User: The target is acyl-coenzyme A thioesterase 13 from Carex littledalei, possibly just one domain, and the binder is an antibody Fv.

Target: MREELNREQSLSEWAKEGRRWLEASSALGSKIATGGEEVLRALWKGEGGMFNALGLPDLLVSLVENGCARCTLRIPLHLTDENGNWHTGSIAAAIDDVCAAAIVSADGILKISVDFNLSYFSHAKFNEVVEMESRVVEKKGMLTAVVAEVRRKSTGELVAIGRQWMSASKGKKVANSRL

Starting Fv: VH: EVQLVESGGGLIQPGGSLRLSCVVSGFDINTFYMSWIRQAPGKGLEWVSVIRTISPNSYADSVKGRFTISRDSSQNTLYLQMNSLRAEDTAVYYCARGGGAFSAWGQGTLVTVSS VL: DIQMTQSPSPLSASVGDRVTITCQASQDIDDDLNWYQQKPGKAPKLLIHDADKLEAGVPSRFSGSGSGTDFTFTISSLQPEDIATYYCQQHDGDVRTFGGGTKVEIK

Predicted starting complex, target first:
Amino acid sequence: MREELNREQSLSEWAKEGRRWLEASSALGSKIATGGEEVLRALWKGEGGMFNALGLPDLLVSLVENGCARCTLRIPLHLTDENGNWHTGSIAAAIDDVCAAAIVSADGILKISVDFNLSYFSHAKFNEVVEMESRVVEKKGMLTAVVAEVRRKSTGELVAIGRQWMSASKGKKVANSRL
Amino acid sequence: EVQLVESGGGLIQPGGSLRLSCVVSGFDINTFYMSWIRQAPGKGLEWVSVIRTISPNSYADSVKGRFTISRDSSQNTLYLQMNSLRAEDTAVYYCARGGGAFSAWGQGTLVTVSS
Amino acid sequence: DIQMTQSPSPLSASVGDRVTITCQASQDIDDDLNWYQQKPGKAPKLLIHDADKLEAGVPSRFSGSGSGTDFTFTISSLQPEDIATYYCQQHDGDVRTFGGGTKVEIK
């Protein structure tokens, strides 16, 4: 009983940390979306760098626990290409973010991508709502495999699939590396 | 052409079990979310469950713990395993494509739970 | 669970009338609201998804509007074949919920 309770407490803390990680990333994306060039210049001068400009605004997180994550995104204008389609680079960043949350909820630590495979099936446009889901599917030593799917929220029609192998990142905690 | 055909309904006593099937043609059931919706005789519509591929499936509170949604991708078939059936589970059960908006429906199969 | 309240129920109207059905959510559901038509003995049919988006093949006399908590479904000119029960349904939360339905009848 004590051993099961301690493990249950650790998994609960990791689920909360995974959720906080997505919410922090989303808060940064919202800040970029509303602050424009000024916010981007401030982030570039700080520790955030250019990658943080791909942050996903206004994520609604419905699940982060036990190596699994689920959230929804209404696609903002600044993440679309000239045809109004959600940019393929932004889709890749979104999958990476959701995969990271799944890993944190399973392992309690942030990992970095060492292999990243993507397939795109359909376009999602400005103002459409997508649902993004990820799950840890395999662990081999320091490596963790995660799969993700992006689907239209209404029908579940497939937009993209991602697969990653990720490795432990030395010396970094979840909150410090993104903020 | 999209077709969804439910089967497996019938008369069952309270506490019994029943498995519904939905054979799908015209699309691959893995490329959309799939759901069960039910309608008690003379009553409105009630969503029952959605099956997902990555995260856990979702269930209405009224069936959680008693019903299990599943699929067989090789047979393009959706299932609903119904255990510990109650009189209030009496309804026509529809198979539907979608998880939020239900764009295609089967004809339904009647489940009657009665002593 | 998000409760959906439909009104009126039932509704009587004449052929050619403008028919309006309202649906109120117990909390803000953005535009995550769908409308269905169900004729006796038949499965429901999706008419409108996400508040105002008309499904392919659905006549243009059907329309929807609203966001947040208050939504409206309109038939601009009622036809005899539109006699049916109409349901709203939300998909904002994990649990999907339907309104109680509005039976549309001819006077």
């Amino acid at each position: 009983m004590r051993e099961e309770l301690n493990r249950e407490q650790s998994l609960s803390e990791w689920a909360k940390e995974g959720r906080r990680w997505l919410e922090a990333s989303s808060a940064l994306g919202s800040k970029i979306a509303t602050g424009g060039e000024e916010v981007l210049r401030a982030l570039w001068k700080g520790e955030g760098g250019m990658f943080n400009a791909l942050g996903l605004p206004d994520l609604l997180v419905s699940l982060v626990e036990n190596g699994c994550a689920r959230c929804t995104l209404r696609i903002p204008l600044h993440l679309t290409d000239e045809n109004g389609n959600w940019h393929t680079g932004s889709i890749a960043a979104a999958i990476d973010d959701v995969c990271a949350a799944a890993i944190v909820s399973a392992d309690g630590i942030l990992k970095i991508s060492v292999d990243f495979n993507l397939s795109y099936f359909s376009h999602a446009k400005f103002n459409e709502v997508v649902e993004m889901e990820s799950r840890v599917v395999e662990k081999k030593g320091m490596l963790t495999a995660v799969v993700a799917e992006v689907r239209r929220k209404s029908t579940g029609e497939l937009v993209a699939i991602g697969r990653q192998w990720m490795s432990a990142s030395k010396g970094k905690k979840v909150a410090n590396s993104r903020l | 052409e999209v077709q969804l055909v439910e089967s497996g309904g019938g008369l069952i006593q309270p506490g019994g079990s029943l498995r519904l099937s939905c054979v799908v043609s015209g699309f691959d059931i893995n490329t959309f979310y799939m759901s069960w919706i039910r309608q008690a005789p003379g009553k409105g519509l009630e969503w029952v469950s959605v099956i997902r591929t990555i995260s856990p499936n979702s269930y209405a509170d009224s069936v959680k713990g008693r019903f299990t949604i599943s699929r067989d991708s090789s047979q393009n078939t959706l299932y609903l395993q119904m255990n510990s059936l109650r009189a209030e589970d009496t309804a026509v059960y529809y198979c539907a494509r979608g998880g939020g908006a239900f764009s295609a429906w089967g004809q339904g199969t009647l489940v009657t739970v009665s002593s | 669970d998000i409760q959906m309240t439909q009104s009126p129920s039932p509704l009587s109207a004449s052929v050619g009338d403008r028919v309006t059905i309202t649906c109120q959510a117990s909390q803000d559901i953005d535009d995550d609201l769908n409308w269905y038509q169900q004729k006796p003995g038949k499965a429901p049919k999706l008419l409108i998804h996400d508040a105002d988006k008309l499904e392919a093949g659905v006549p243009s006399r059907f329309s929807g509007s609203g966001s947040g908590t208050d939504f409206t479904f309109t038939i601009s000119s009622l036809q005899p074949e539109d006699i049916a029960t109409y349901y709203c349904q939300q998909h904002d939360g994990d649990v999907r919920t339907f309104g109680g339905g509005t039976k549309v009848e001819i006077k």

Where is the site?

Expert: It spans several strands and the loop from K153 to L158, a surface of mixed charge. Antibody residues are marked HC (heavy chain) or LC (light chain), numbered sequentially along each; unmarked residues are the target's. All structures and outcomes here are computed, not measured. Each trial mutates the template, the best design so far.

User: What does HC Y33->R/HC G98->R do?

Expert: Predicted affinity falls sharply. HC Y33 in the template hydrogen-bonds to E131 and E133 and rests against R151 and G156, while HC G98 grazes S154 and T155. The variant has no reliable placement; the arginines may crowd the loop or repel R151.

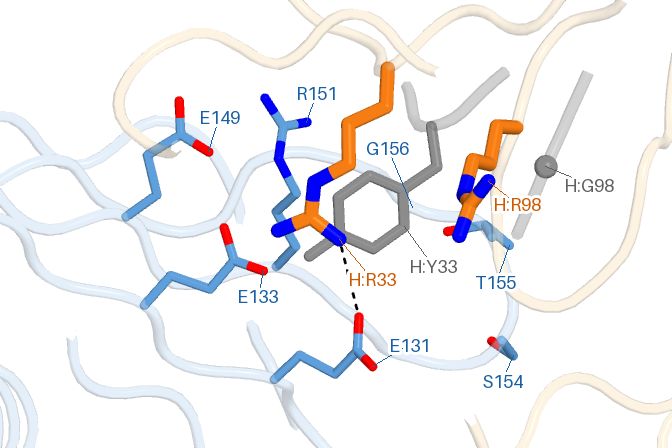
HC Y33->R/HC G98->R near E131, R151 and S154, with old side chains gray, new ones orange and target residues blue. Here and below, any dashes link polar atoms that lie close in one sampled model; the description keeps to bonds found in a majority of the models.

User: And HC Y33->Q/LC D31->Y?

Expert: Predicted binding is essentially unchanged. Glutamine gives up the glutamate hydrogen bonds but still lies against R151 and G156, and its backbone bonds to G156 instead of T155. LC Y31 loses the salt bridge to R74. Apparently those polar contacts are expendable, or their loss is offset. The template stays.

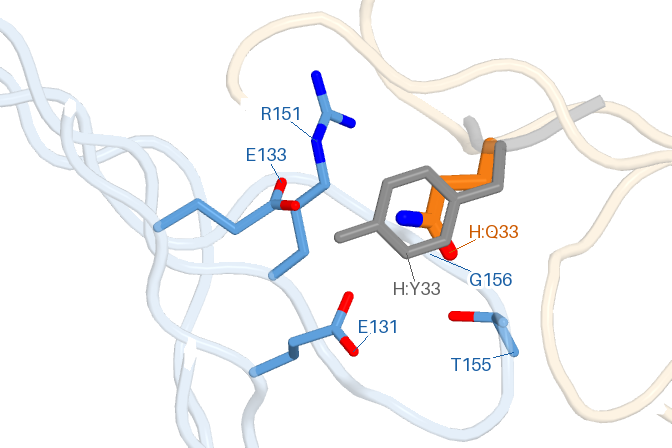
HC Y33->Q with E131, E133, R151 and G156.

User: What about HC Y33->K/HC T53->F?

Expert: It badly underperforms in silico, leaving the pose uncertain. Lysine could bring positive charge near R151, and phenylalanine cannot make the hydrogen bond from HC T53 to E149. Either might be responsible.

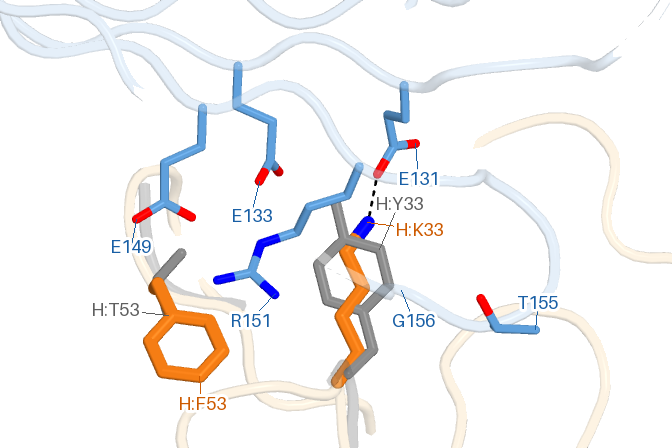
HC Y33->K/HC T53->F near E131, E149 and R151.

User: How does HC N30->G/LC V95->T fare?

Expert: Predicted binding is greatly reduced, with no dependable pose. HC N30 bonds to R151 through its backbone, which glycine retains, and LC V95 has no lasting target contact. The contacts don't explain this result.

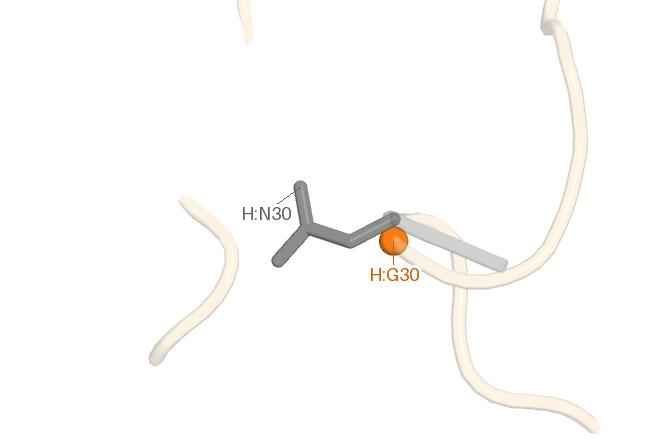
HC N30->G, with no target residue near enough to draw.

User: And HC Y33->A/LC D92->E?

Expert: Predicted affinity falls steeply, and no clear pose emerges. Alanine is probably too short to cover R151 as tyrosine and glutamine do. LC D92 only brushes K153, but its mutation may contribute.

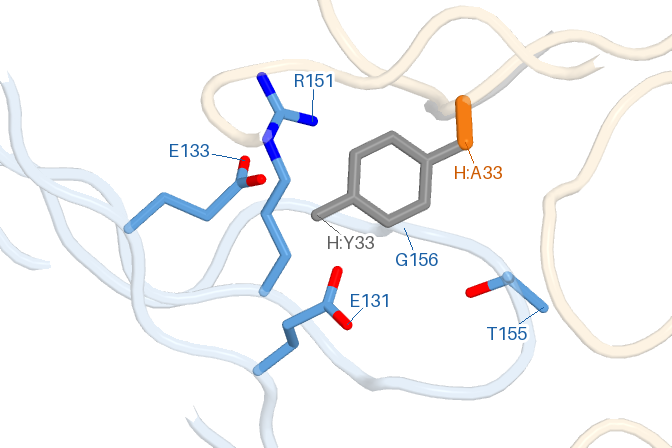
HC Y33->A laid onto the template's pose, near E131, E133 and R151.

User: What happens with HC R52->G/LC D30->G?

Expert: The variant underperforms heavily in silico and cannot be placed reliably. The mutations remove the side chain of HC R52, which lies against R70 and pairs with E131 and E133, and the salt bridge from LC D30 to R74. Glycines may also loosen both loops.

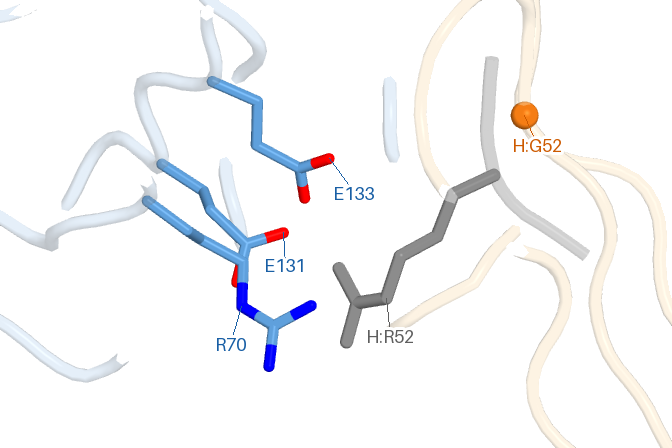
HC R52->G with R70, E131 and E133.

User: And HC F32->D/HC S55->Y?

Expert: Predicted binding is much reduced, without a trustworthy pose. HC F32 rests on T155 and E157, where aspartate could meet charge repulsion. HC S55 hydrogen-bonds to R70 and E133, where tyrosine may not fit.

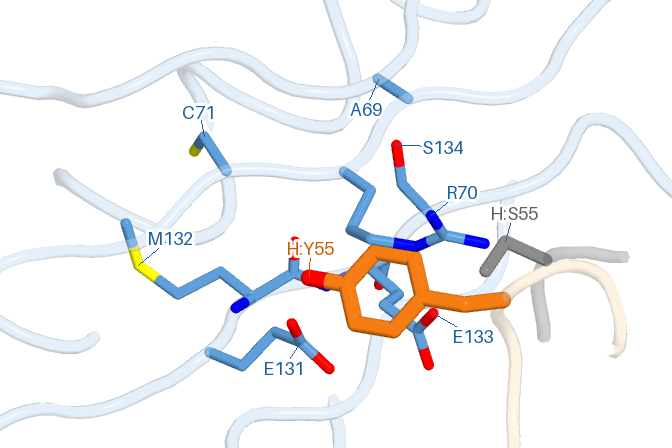
HC S55->Y laid onto the template's pose, near R70 and E133.

User: What about HC I54->L/LC D32->E?

Expert: Predicted affinity rises. Leucine keeps contact with E133, R135 and E149, and trades S134 for V147 and A148, suggesting that its branching better suits this nonpolar patch. The longer LC E32 preserves the K153 salt bridge and now also lies against that lysine. Some hydrogen bonds shift elsewhere. Both mutations enter the template.

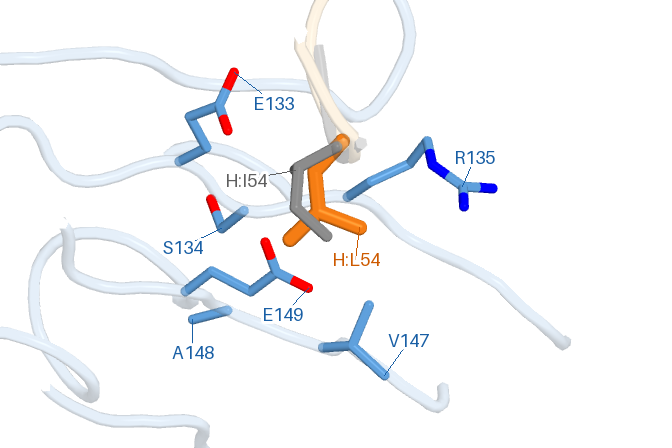
HC I54->L with E133, R135, V147, A148 and E149.

User: How does HC R52->Y/HC T53->S do?

Expert: It outperforms the template in silico. Tyrosine keeps the packing against R70 and E133, giving up the E131 salt bridge but also removing a positive charge beside R70, plausibly a good exchange. HC S53 retains the E149 hydrogen bond and adds a backbone bond to E133, as does HC L54. Both mutations carry forward.

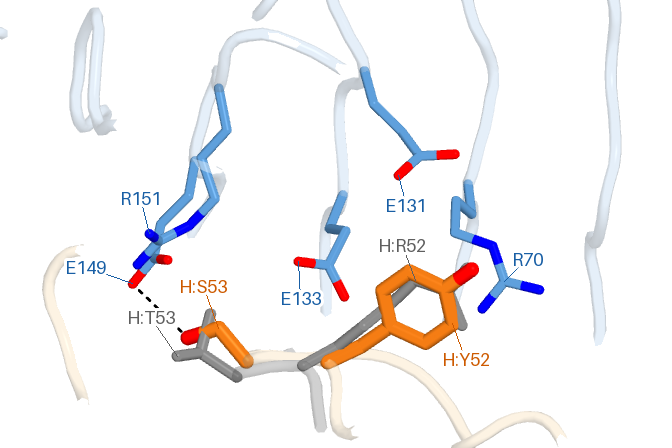
HC R52->Y/HC T53->S with R70, E131, E133 and E149.

User: And HC Y33->L/HC L54->S?

Expert: Predicted binding is reduced. HC L33 touches only R151, losing E131 and the loop. HC S54 keeps its backbone bonds to E133 and R135 but no longer reaches V147, A148 or E149. Lost packing at either position could explain it.

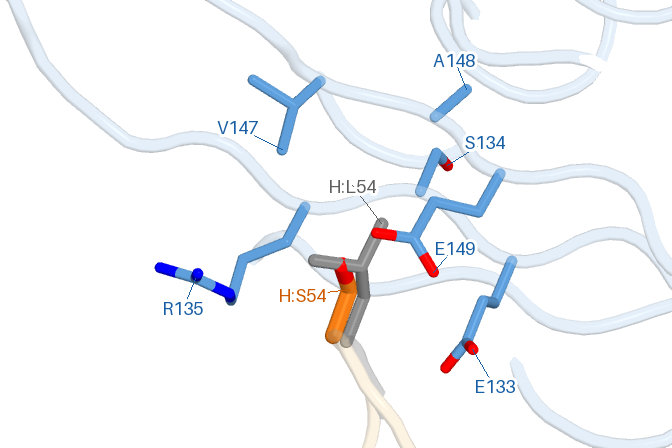
HC L54->S with E133, R135, V147 and E149.

User: What does HC S55->D/HC G99->A give?

Expert: Predicted affinity falls a long way, and the pose is unresolved. Aspartate would put negative charge beside E133, serine's hydrogen-bond partner. Alanine might disturb the backbone bond from HC G99 to S154.

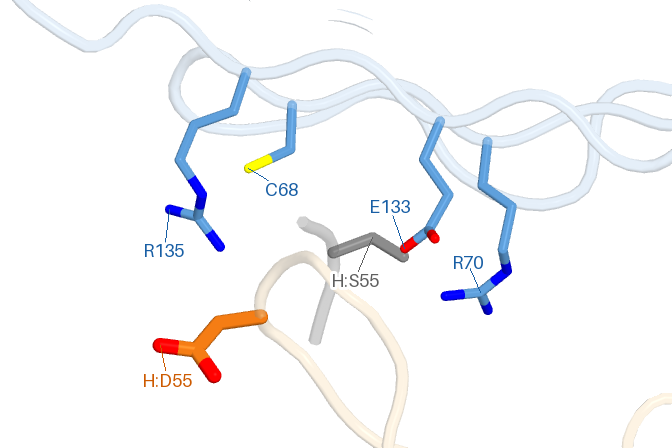
HC S55->D laid onto the template's pose, near R70, E133 and R135.

User: What about LC H91->Y/LC D92->R?

Expert: Predicted binding is improved. LC Y91 keeps histidine's backbone bond to K153 and contact with S154, and adds packing on K153. Where aspartate barely reached the target, LC R92 meets L60 and bonds to K153 through its backbone. HC Y33 also gains contact with K153, so enclosing that lysine may be the benefit. This becomes the template.

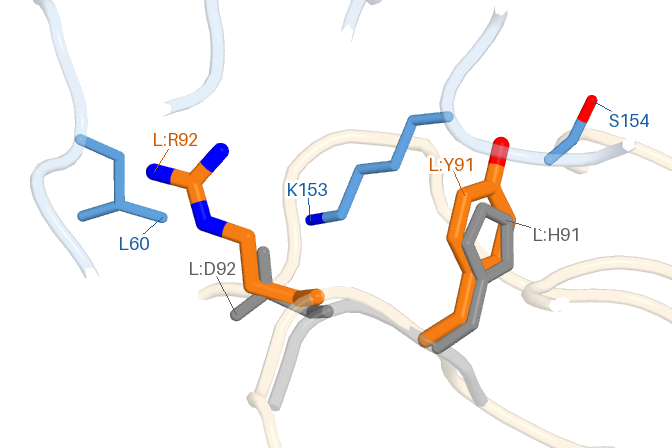
LC H91->Y/LC D92->R with L60, K153 and S154.

User: And HC S55->D/HC G100->H?

Expert: The pair underperforms by a wide margin in silico. HC D55 forms a salt bridge with R70 but sits near the like-charged E133. HC H100 reaches E131 and K153 while losing glycine's backbone bond to S154, and HC F32 leaves T155 and E157. Both trials with HC D55 fare poorly, though neither isolates it.

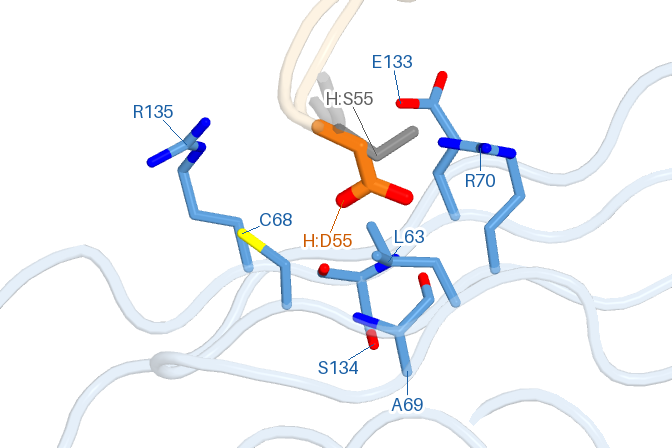
HC S55->D with L63, R70 and E133.

User: How about HC G99->T/LC D31->E?

Expert: Predicted affinity falls. Both residues keep their contacts, the backbone bond to S154 and the salt bridge to R74 respectively. HC Y33 loses its packing on K153, but other contacts appear, so the cause is unclear.

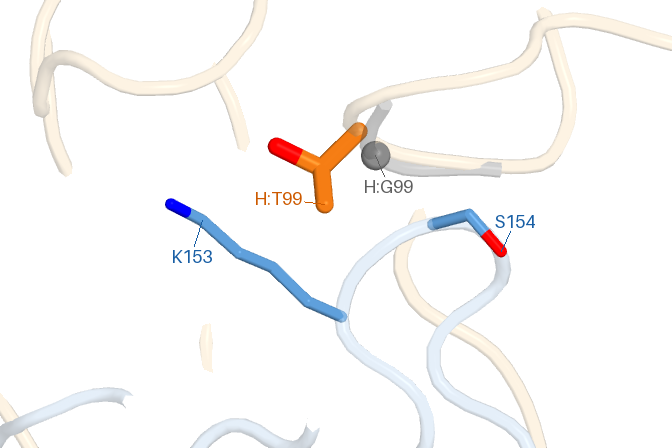
HC G99->T with K153 and S154.

User: What happens with HC Y52->R/HC G99->P?

Expert: Predicted binding is reduced. Arginine regains the E131 salt bridge but puts positive charge back beside R70. Proline lies against S154, T155 and G156 yet, lacking an amide hydrogen, loses the backbone bond to S154. HC Y33 also loses its bonds to E131 and T155.

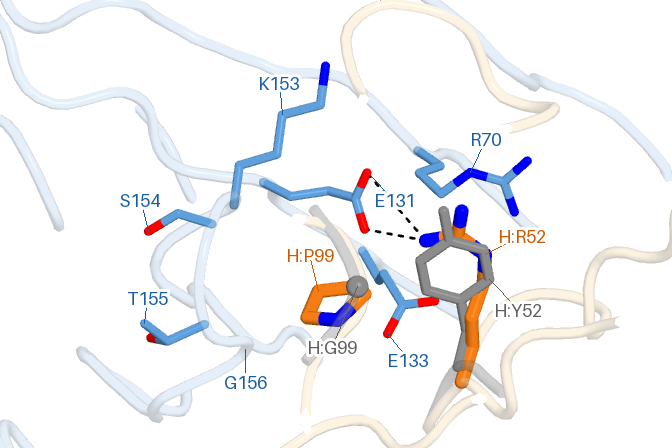
HC Y52->R/HC G99->P with R70, E131, S154 and T155.

User: And HC Y52->D/LC R92->F?

Expert: Predicted affinity falls markedly. Aspartate pairs with R70 but lies near E131 and E133, and tyrosine's packing is gone. LC F92 keeps arginine's contacts with L60 and K153, making HC D52 the likelier cause.

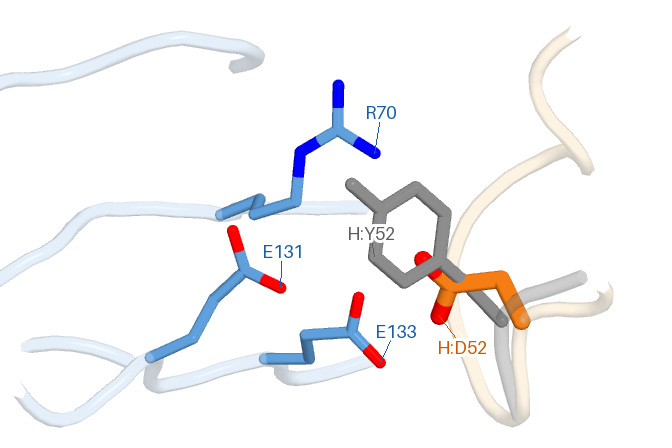
HC Y52->D with R70, E131 and E133.

User: Which design comes out best?

Expert: The one carrying HC R52->Y/HC T53->S/HC I54->L/LC D32->E/LC H91->Y/LC D92->R. It far outperforms the start in silico, and its interface is confidently modelled.

Final Fv: VH: EVQLVESGGGLIQPGGSLRLSCVVSGFDINTFYMSWIRQAPGKGLEWVSVIYSLSPNSYADSVKGRFTISRDSSQNTLYLQMNSLRAEDTAVYYCARGGGAFSAWGQGTLVTVSS VL: DIQMTQSPSPLSASVGDRVTITCQASQDIDDELNWYQQKPGKAPKLLIHDADKLEAGVPSRFSGSGSGTDFTFTISSLQPEDIATYYCQQYRGDVRTFGGGTKVEIK

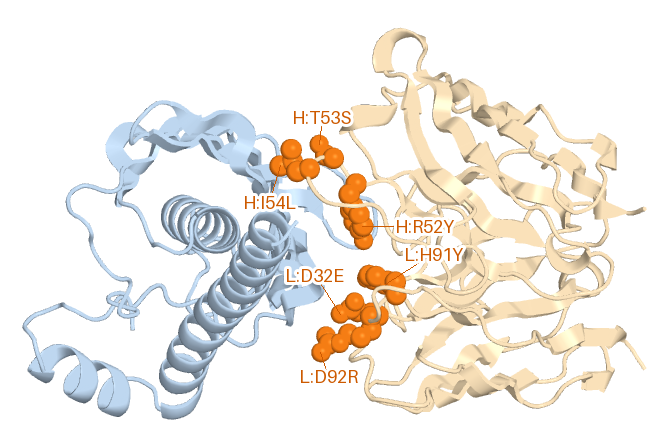
The final complex, target pale blue and binder pale orange, with side chains that differ from the start as orange spheres.

User: What does this target want from a binder?

Expert: Mutations came in pairs, so individual preferences are inferences. On the strands, the predictions favor neutral side chains where R70, E131 and E133 mix charges: an aromatic at HC 52 and small hydroxyl residues at HC 53 and HC 55. Leucine at HC 54 covers V147 and A148.

Along the loop, they favor keeping HC F32 against T155 and E157, tyrosine or possibly glutamine at HC 33 over R151, and glycines at HC 99 and HC 100 bonding to S154. LC E32, LC Y91 and a long side chain at LC 92 surround K153. LC D30 and LC D31 pair with R74, and LC D94 with R70, though the LC D31 bridge seems dispensable.

The predictions disfavor charge at HC 52, aspartate or bulk at HC 55, basic or very small residues at HC 33, shrinking HC 54, and replacing the HC loop glycines. A new salt bridge appears to be worth little when it brings a like charge alongside.